Interviewer: How does a binder grip a helical surface where small and oily side chains lie among acids, amides and a histidine? That is the problem posed by this carboxymuconolactone decarboxylase family protein from Chengkuizengella, and the binder is a nanobody.

The target sequence, possibly one domain of the protein, is: MSFDKGISNIKEIAGADGIHAVEAIQDLHPDIHKYIVQFGFGEIYSRSELDRKQQEMITISCLITLGDTANQLRFHFKAALNIGITPQELFGIVIHCIPYAGFPRVLNALQIAKEIIDEAN

The starting nanobody is: QVQLVESGGGLVQAGASLRLSCAASGSYSTSGAHAMGWYRQAPGKQRELVAAITLRSGRTNYADSVKGRFTISRDRAKNMVYLQMNSLKPEDTAVYYCNFLDVQGLGYKASWGQGTQVTVSS

Predicted structure:
């Protein structure tokens, strides 16, 4: 139930390429794949308090602040574009983090965002 | 960069079979998880996933519309992926694209083939 909902949510949020990438995580560890799909996307993203754009803005902001998350940022920037966050909005989200995450983490994230936006064109 | 070369498309009658092949070459991360797959795009429609396979473990995923009719397989030694398409229907008519994902910690880079036309006449 939560696993199947997780698959459905990933397809909606990250598209066909995103679900394809998540399925590849099985080669890393099948339990980690299950926890990402079932708990992360199946339970947490199924909560109704926030819509998809709001959820992605929160996730991206947390990842920027945490640092050492370039790979997860690449995934979630692509997901953000897929659900209709514009490149302008994406840059806005990243820049908004400066007072709280600092210039170094934001500069790293901005370069990744630029890369992802350029790939989409 | 990964280069992908598709082959095997063509014009067939409904009920026939076709086998698509895709060869991957070039450079990609040695530490990444790798997956290959087939997408298709019919005129006026969005590209959709048809079938995918993880290269190391061989786990497969299929669109509901092709389950039981299509089979994806890989040859790890040759960096090849195949799509066996049986019981073809006119609805399967589309350009079929091979896809390669280089995945690290959910982050991924996708490479795409040029596509091969499959046309199924009634």
């Amino acid at each position: 139930m939560s696993f199947d909902k997780g698959i459905s949510n990933i397809k909606e949020i990250a598209g066909a390429d995103g679900i394809h990438a998540v399925e590849a995580i099985q080669d890393l560890h099948p339990d980690i794949h299950k926890y990402i799909v079932q708990f992360g996307f199946g339970e947490i993203y199924s909560r109704s308090e926030l819509d998809r754009k709001q959820q992605e803005m929160i996730t991206i902001s947390c990842l920027i602040t945490l640092g050492d998350t370039a790979n997860q940022l690449r995934f979630h920037f692509k997901a953000a574009l897929n659900i209709g966050i514009t490149p302008q909005e994406l840059f806005g989200i990243v820049i908004h983090c400066i007072p709280y995450a600092g210039f170094p983490r934001v500069l790293n994230a901005l370069q990744i965002a630029k890369e992802i936006i350029d790939e989409a064109n | 960069q990964v280069q992908l070369v598709e082959s095997g498309g063509g014009l067939v009658q409904a009920g026939a079979s076709l086998r698509l092949s895709c060869a991957a070459s070039g450079s990609y991360s040695t530490s990444g998880a790798h997956a290959m797959g087939w997408y298709r795009q019919a005129p006026g429609k969005q590209r959709e996933l048809v079938a995918a396979i993880t290269l190391r473990s061989g786990r497969t995923n299929y669109a509901d519309s092709v389950k039981g009719r299509f089979t994806i397989s890989r040859d790890r030694a040759k960096n090849m992926v195949y799509l066996q398409m049986n019981s073809l229907k006119p609805e399967d008519t589309a350009v079929y694209y091979c896809n390669f994902l280089d995945v690290q910690g959910l982050g991924y880079k996708a490479s795409w083939g040029q596509g091969t036309q499959v046309t199924v006449s009634s």

Designer: It has to cover the nonpolar patches while giving the polar groups partners. All structures and binding effects here are computed, and none is measured. Numbering runs sequentially along each chain, without an antibody scheme.

At the start, the binder's CDR3 loop lies against target A21, V22, I25 and F75 and hydrogen-bonds through its backbone to N71, Q72 and K78. CDR2 meets target Q26 and D27, CDR1 touches A24, and the framework reaches A16, D17 and H20.

Interviewer: Would you expect Y108F, in CDR3, to help this binder engage the target?

Designer: No, it is predicted to hinder engagement. The binder's Y108 rests against target D17, G18, A21, F75 and K78, and its backbone hydrogen-bonds to K78. Phenylalanine keeps that bond but loses touch with G18 and F75. Without the hydroxyl, the ring probably covers less of this patch, so tyrosine stays.

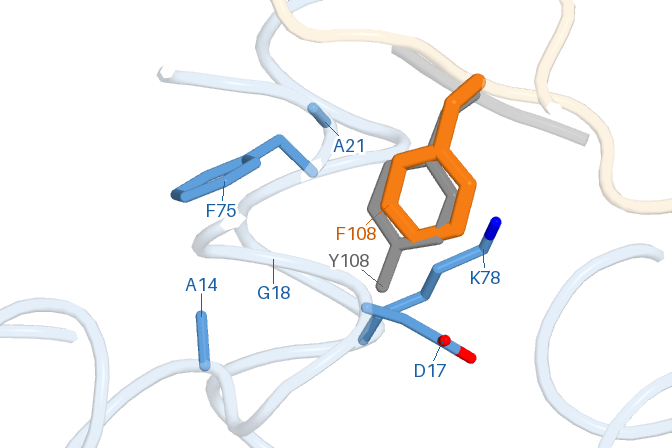
Y108F beside target D17, G18, A21, F75 and K78, with the old side chain gray, the new one orange and the target's residues blue. Throughout, dashed lines are the polar contacts of just the one model drawn; the discussion ignores those that don't recur across predictions.

Interviewer: True or false: relative to the running best, Y108W would favor binding.

Designer: False; predicted binding is about the same. Tryptophan keeps the contacts tyrosine makes, including G18 and F75, which suggests that reach matters more than the hydroxyl itself. Elsewhere, binder L49 gains contact with target H20, while binder N99, L101 and Q104 lose their links to H20, A21 and N71 respectively. The starting design remains the running best.

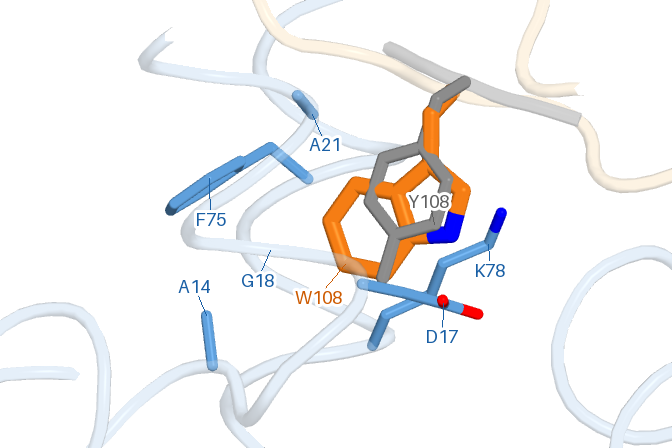
Y108W with target D17, G18, A21, F75 and K78.

Interviewer: Is the G105Y variant a weaker or stronger partner for the target?

Designer: Much weaker, the prediction says. G105, in CDR3, hydrogen-bonds through its backbone to target Q72. With tyrosine there, the complex has no reliable modelled arrangement, so I cannot describe new contacts. I infer that the loop needs glycine's small size or its freedom to bend.

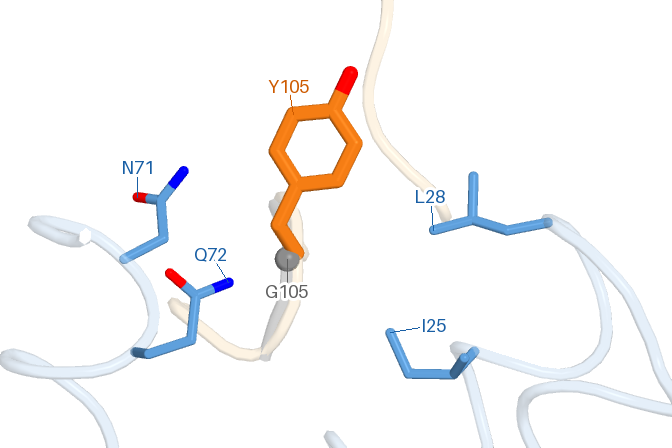
G105Y with target I25, L28, N71 and Q72.

Interviewer: Does Q104G, next door, enhance binding?

Designer: No, it sharply reduces predicted binding, and again the binder cannot be placed with confidence. Q104 meets target N71 through a backbone hydrogen bond, which glycine could also make, so the contacts don't explain the loss. Perhaps a glycine beside G105 leaves the loop too floppy to hold its shape.

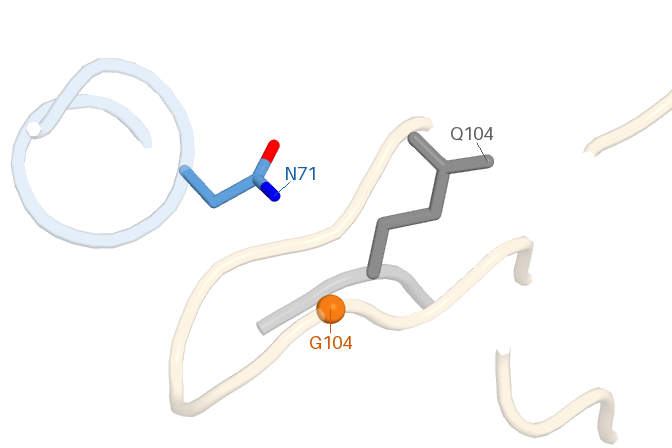
Q104G with target N71.

Interviewer: Would the binder bind better or worse after S57G, in CDR2?

Designer: Neither, it is expected to be similar. S57 hydrogen-bonds to target D27 through both backbone and side chain. Glycine keeps the backbone bond, and binder T54 picks up a bond to D27, plausibly standing in for the lost hydroxyl. With nothing gained overall, serine stays.

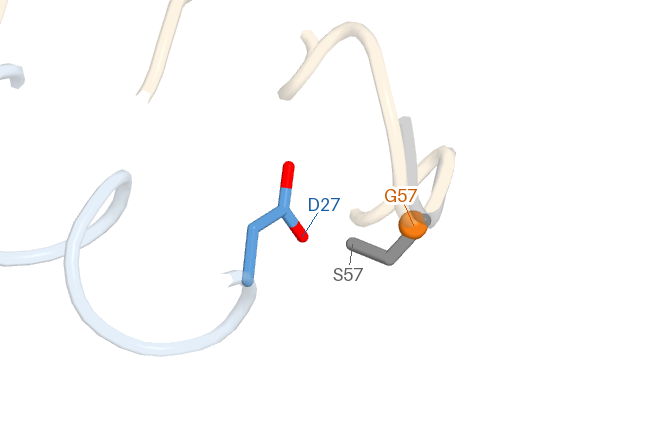
S57G with target D27.

Interviewer: Would the A33V variant bind the target less well than the running best?

Designer: No, it is predicted to bind better. Alanine at this CDR1 position touches only target A24, whereas valine also reaches I25, D27 and L28. Its extra methyl groups seem to fill spare room against a largely nonpolar stretch of helix. Binder T54 also gains a hydrogen bond to D27, though Q104 loses its bond to N71. A33V is carried forward as the running best.

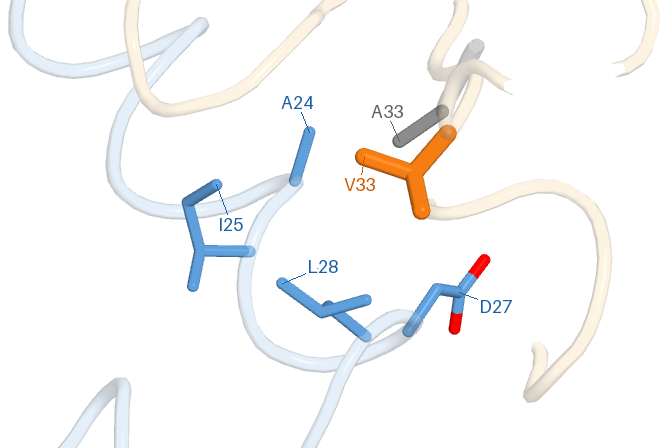
A33V with target A24, I25, D27 and L28.

Interviewer: Would you expect R56K, in CDR2, to help engagement?

Designer: No, modelled engagement is essentially unchanged. In the running best, R56 leans on target D27, hydrogen-bonds to it through the binder's backbone, and also bonds to D27's own backbone. Lysine loses only that last link. It is likewise long and positively charged, and seems an adequate stand-in, but arginine stays.

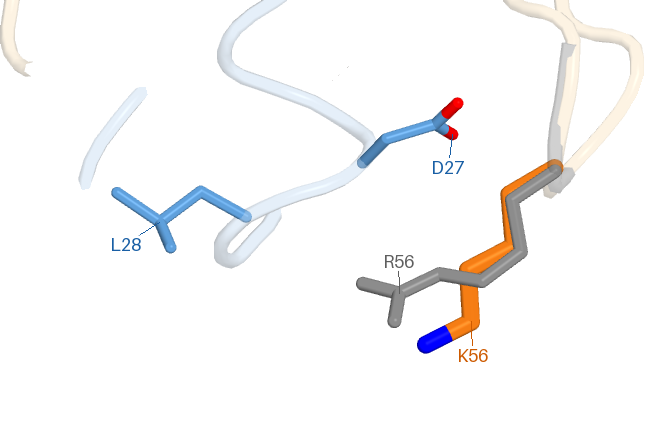
R56K with target D27 and L28.

Interviewer: True or false: G105P would favor binding.

Designer: False; it is predicted to disfavor binding strongly. Proline keeps the backbone bond to target Q72 and adds contact with L28. Binder T54 and V103 gain contacts with A24 and I25 respectively, and R59 forms a salt bridge with D27. However, binder R56 and S57 lose their backbone bonds to D27, and R56 stops leaning on it. The rigid ring may shift how the binder sits. As with tyrosine, this loop position appears to prefer glycine.

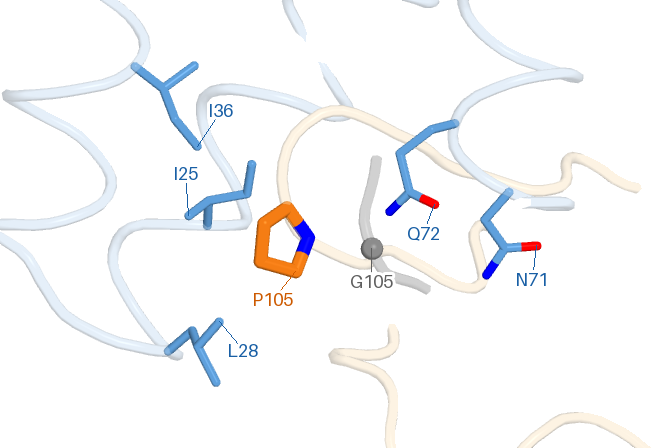
G105P with target I25, L28, N71 and Q72.

Interviewer: Is the L106A variant a weaker or stronger partner?

Designer: Far weaker, by prediction. The binder's L106, in CDR3, nestles among target V22, I25 and F75, and alanine reaches only F75. That probably leaves an oily hollow unfilled. The same R56 and S57 contacts with target D27 also disappear, so the effect extends to another loop.

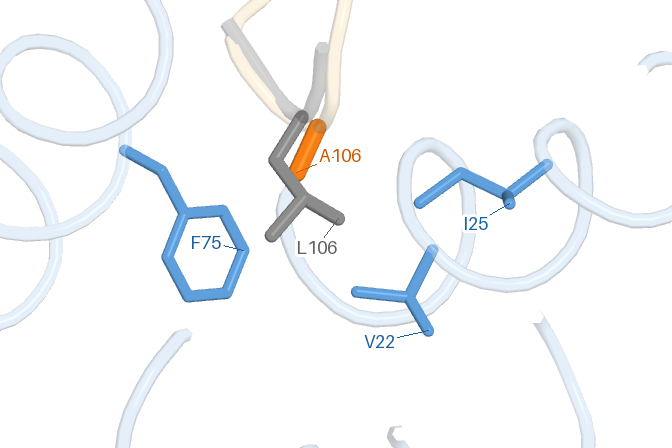
L106A with target V22, I25 and F75.

Interviewer: Does L101T, also in CDR3, enhance binding?

Designer: No, computed binding falls steeply. Leucine spans target H20 and A21, while threonine keeps only H20. A shorter, more polar side chain presumably covers this surface poorly. Binder R59 gains a salt bridge to target D27 and Q104 regains its bond to N71, but R56 and S57 again lose contacts with D27. New polar links evidently need not mean a better design.

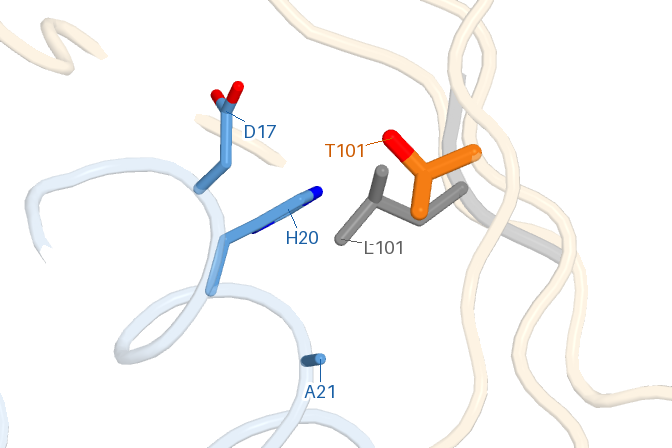
L101T with target D17, H20 and A21.

Interviewer: Would the binder bind better or worse after L106W?

Designer: Much worse, according to the prediction. Leucine's fit against target V22, I25 and F75 gives way to a complex with no dependable placement. Tryptophan is hydrophobic too, but its broad, rigid rings are probably too large for the space.

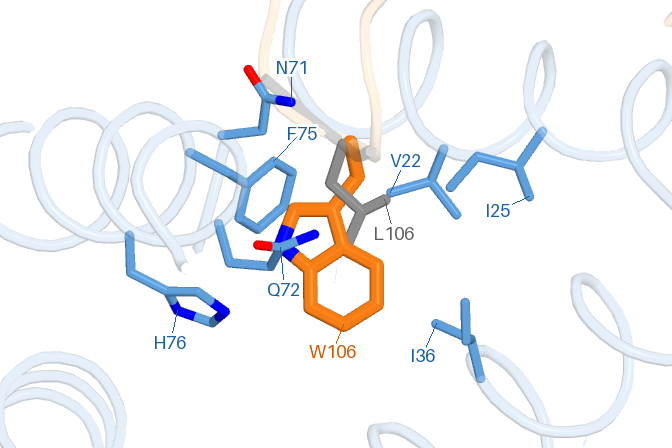
L106W with target V22, I25 and F75 and their neighbors.

Interviewer: Would the R59K variant bind less well than the running best?

Designer: No, it is expected to bind better. In the running best, this CDR2 arginine lies against target Q26, and lysine does the same, so the contacts don't account for the gain. Lysine keeps the charge with a slimmer tip that might be easier to accommodate, but that is conjecture. The running best is now A33V/R59K.

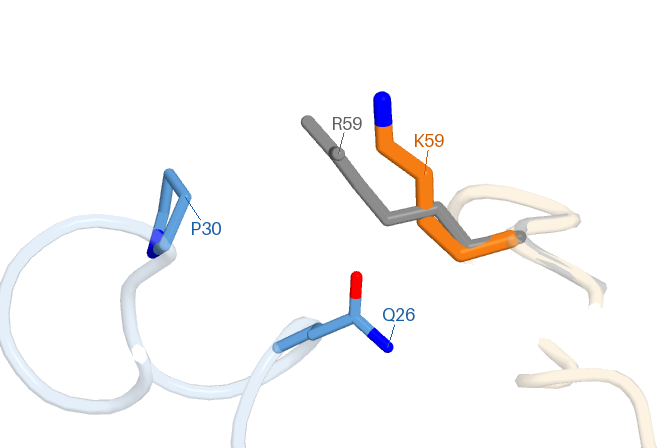
R59K with target Q26 and P30.

Interviewer: Would you expect K109E, in CDR3, to help engagement?

Designer: No, predicted engagement stays about level. The binder's K109 has no persistent contact with the target. Glutamate puts a negative charge near target E119, which ought to repel, yet no clear penalty appears. Water may screen the charges at this edge of the interface. Lysine is retained.

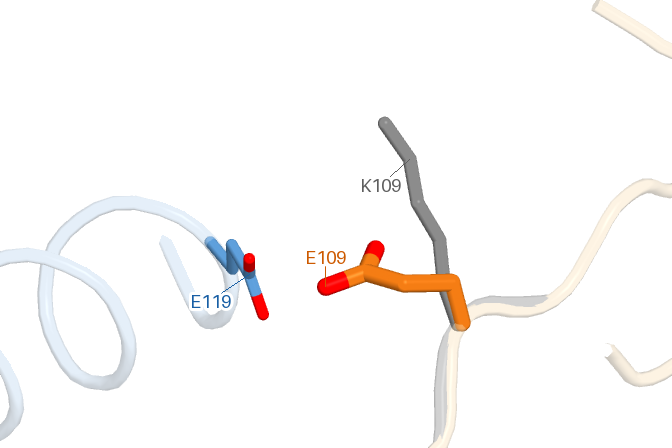
K109E with target E119.

Interviewer: True or false: L106V would favor binding.

Designer: False; the model disfavors it heavily. Valine keeps target I25 and F75 and touches Q72, but no longer reaches V22, and binder G105 loses its backbone bond to Q72. Being shorter and branched close to the backbone, valine may both underfill the hollow and disturb the loop. Alongside alanine and tryptophan, it suggests that this spot selects for leucine's length and shape.

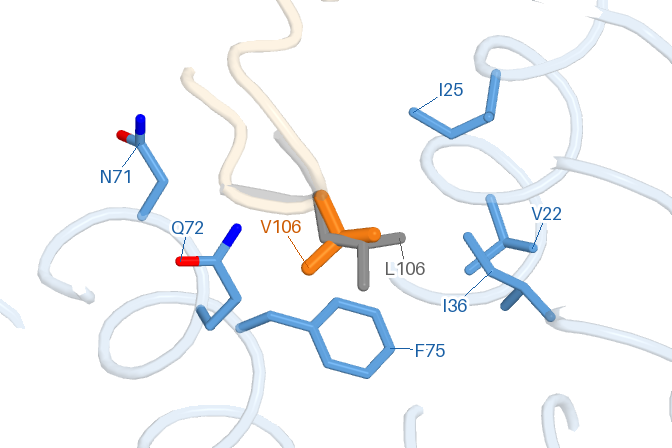
L106V with target V22, I25, Q72 and F75.

Interviewer: Is the M36Y variant a weaker or stronger partner?

Designer: Stronger, the prediction indicates. Methionine at this CDR1 position only grazes target H20, and so does tyrosine. The change in contacts is at binder V33, whose touch on target I25 has lapsed in the running best and now returns. Tyrosine may help indirectly by supporting the loop, though the contacts cannot establish that. The running best becomes A33V/M36Y/R59K.

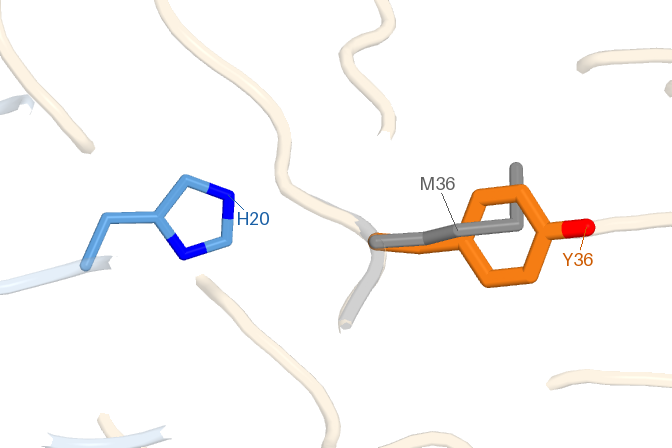
M36Y with target H20.

Interviewer: Does G37K enhance binding?

Designer: No, it greatly reduces predicted binding. The binder's G37, in CDR1, just brushes target H20, and with lysine no trustworthy complex emerges. A long, charged side chain may crowd H20 or the binder's own neighboring residues. A faint contact does not guarantee spare room, and glycine stays.

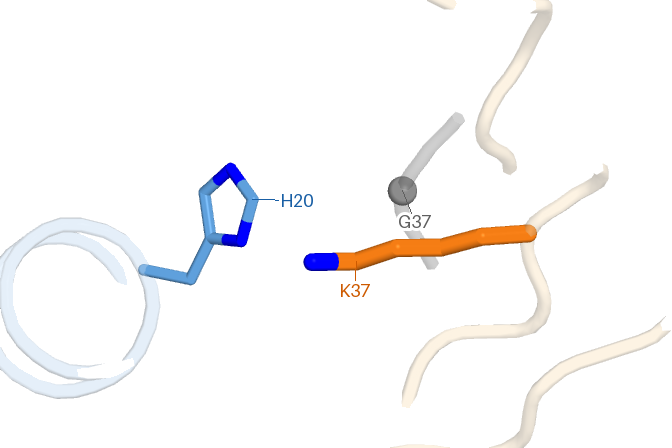
G37K with target H20.

Interviewer: Which design comes out best overall?

Designer: A33V/M36Y/R59K, which is predicted to bind far better than the start and has a confidently modelled interface.

Its sequence is: QVQLVESGGGLVQAGASLRLSCAASGSYSTSGVHAYGWYRQAPGKQRELVAAITLRSGKTNYADSVKGRFTISRDRAKNMVYLQMNSLKPEDTAVYYCNFLDVQGLGYKASWGQGTQVTVSS

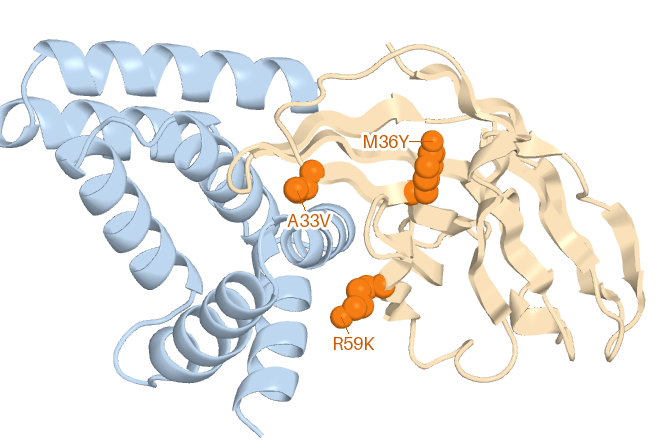
The whole final complex, with the target pale blue, the binder pale orange and the side chains that differ from the start as orange spheres.

Interviewer: What does this target want from a binder?

Designer: The predictions favor closely fitted nonpolar side chains surrounded by hydrogen bonds. On the binder, that means leucine at 106 against target V22, I25 and F75, leucine at 101 over H20 and A21, and valine at 33 against A24, I25 and L28. Position 108 suits tyrosine or tryptophan, large enough to reach target G18 and F75. Binder Q104, G105 and G107 present their backbone to target N71 and Q72.

Around that core, binder residues 54 to 57 hydrogen-bond to target D27, largely through backbone, with some side-chain freedom at 56 and 57. Binder Y39 and R47 pair with target D17, and N99 with H20, though these are not varied here. Lysine at 59 and tyrosine at 36 are favored for less certain reasons.

The predictions argue against shrinking either leucine, enlarging 106 to tryptophan, trimming 108 to phenylalanine, putting glycine at 104, or replacing the glycines at 37 and 105 with bulky or rigid residues.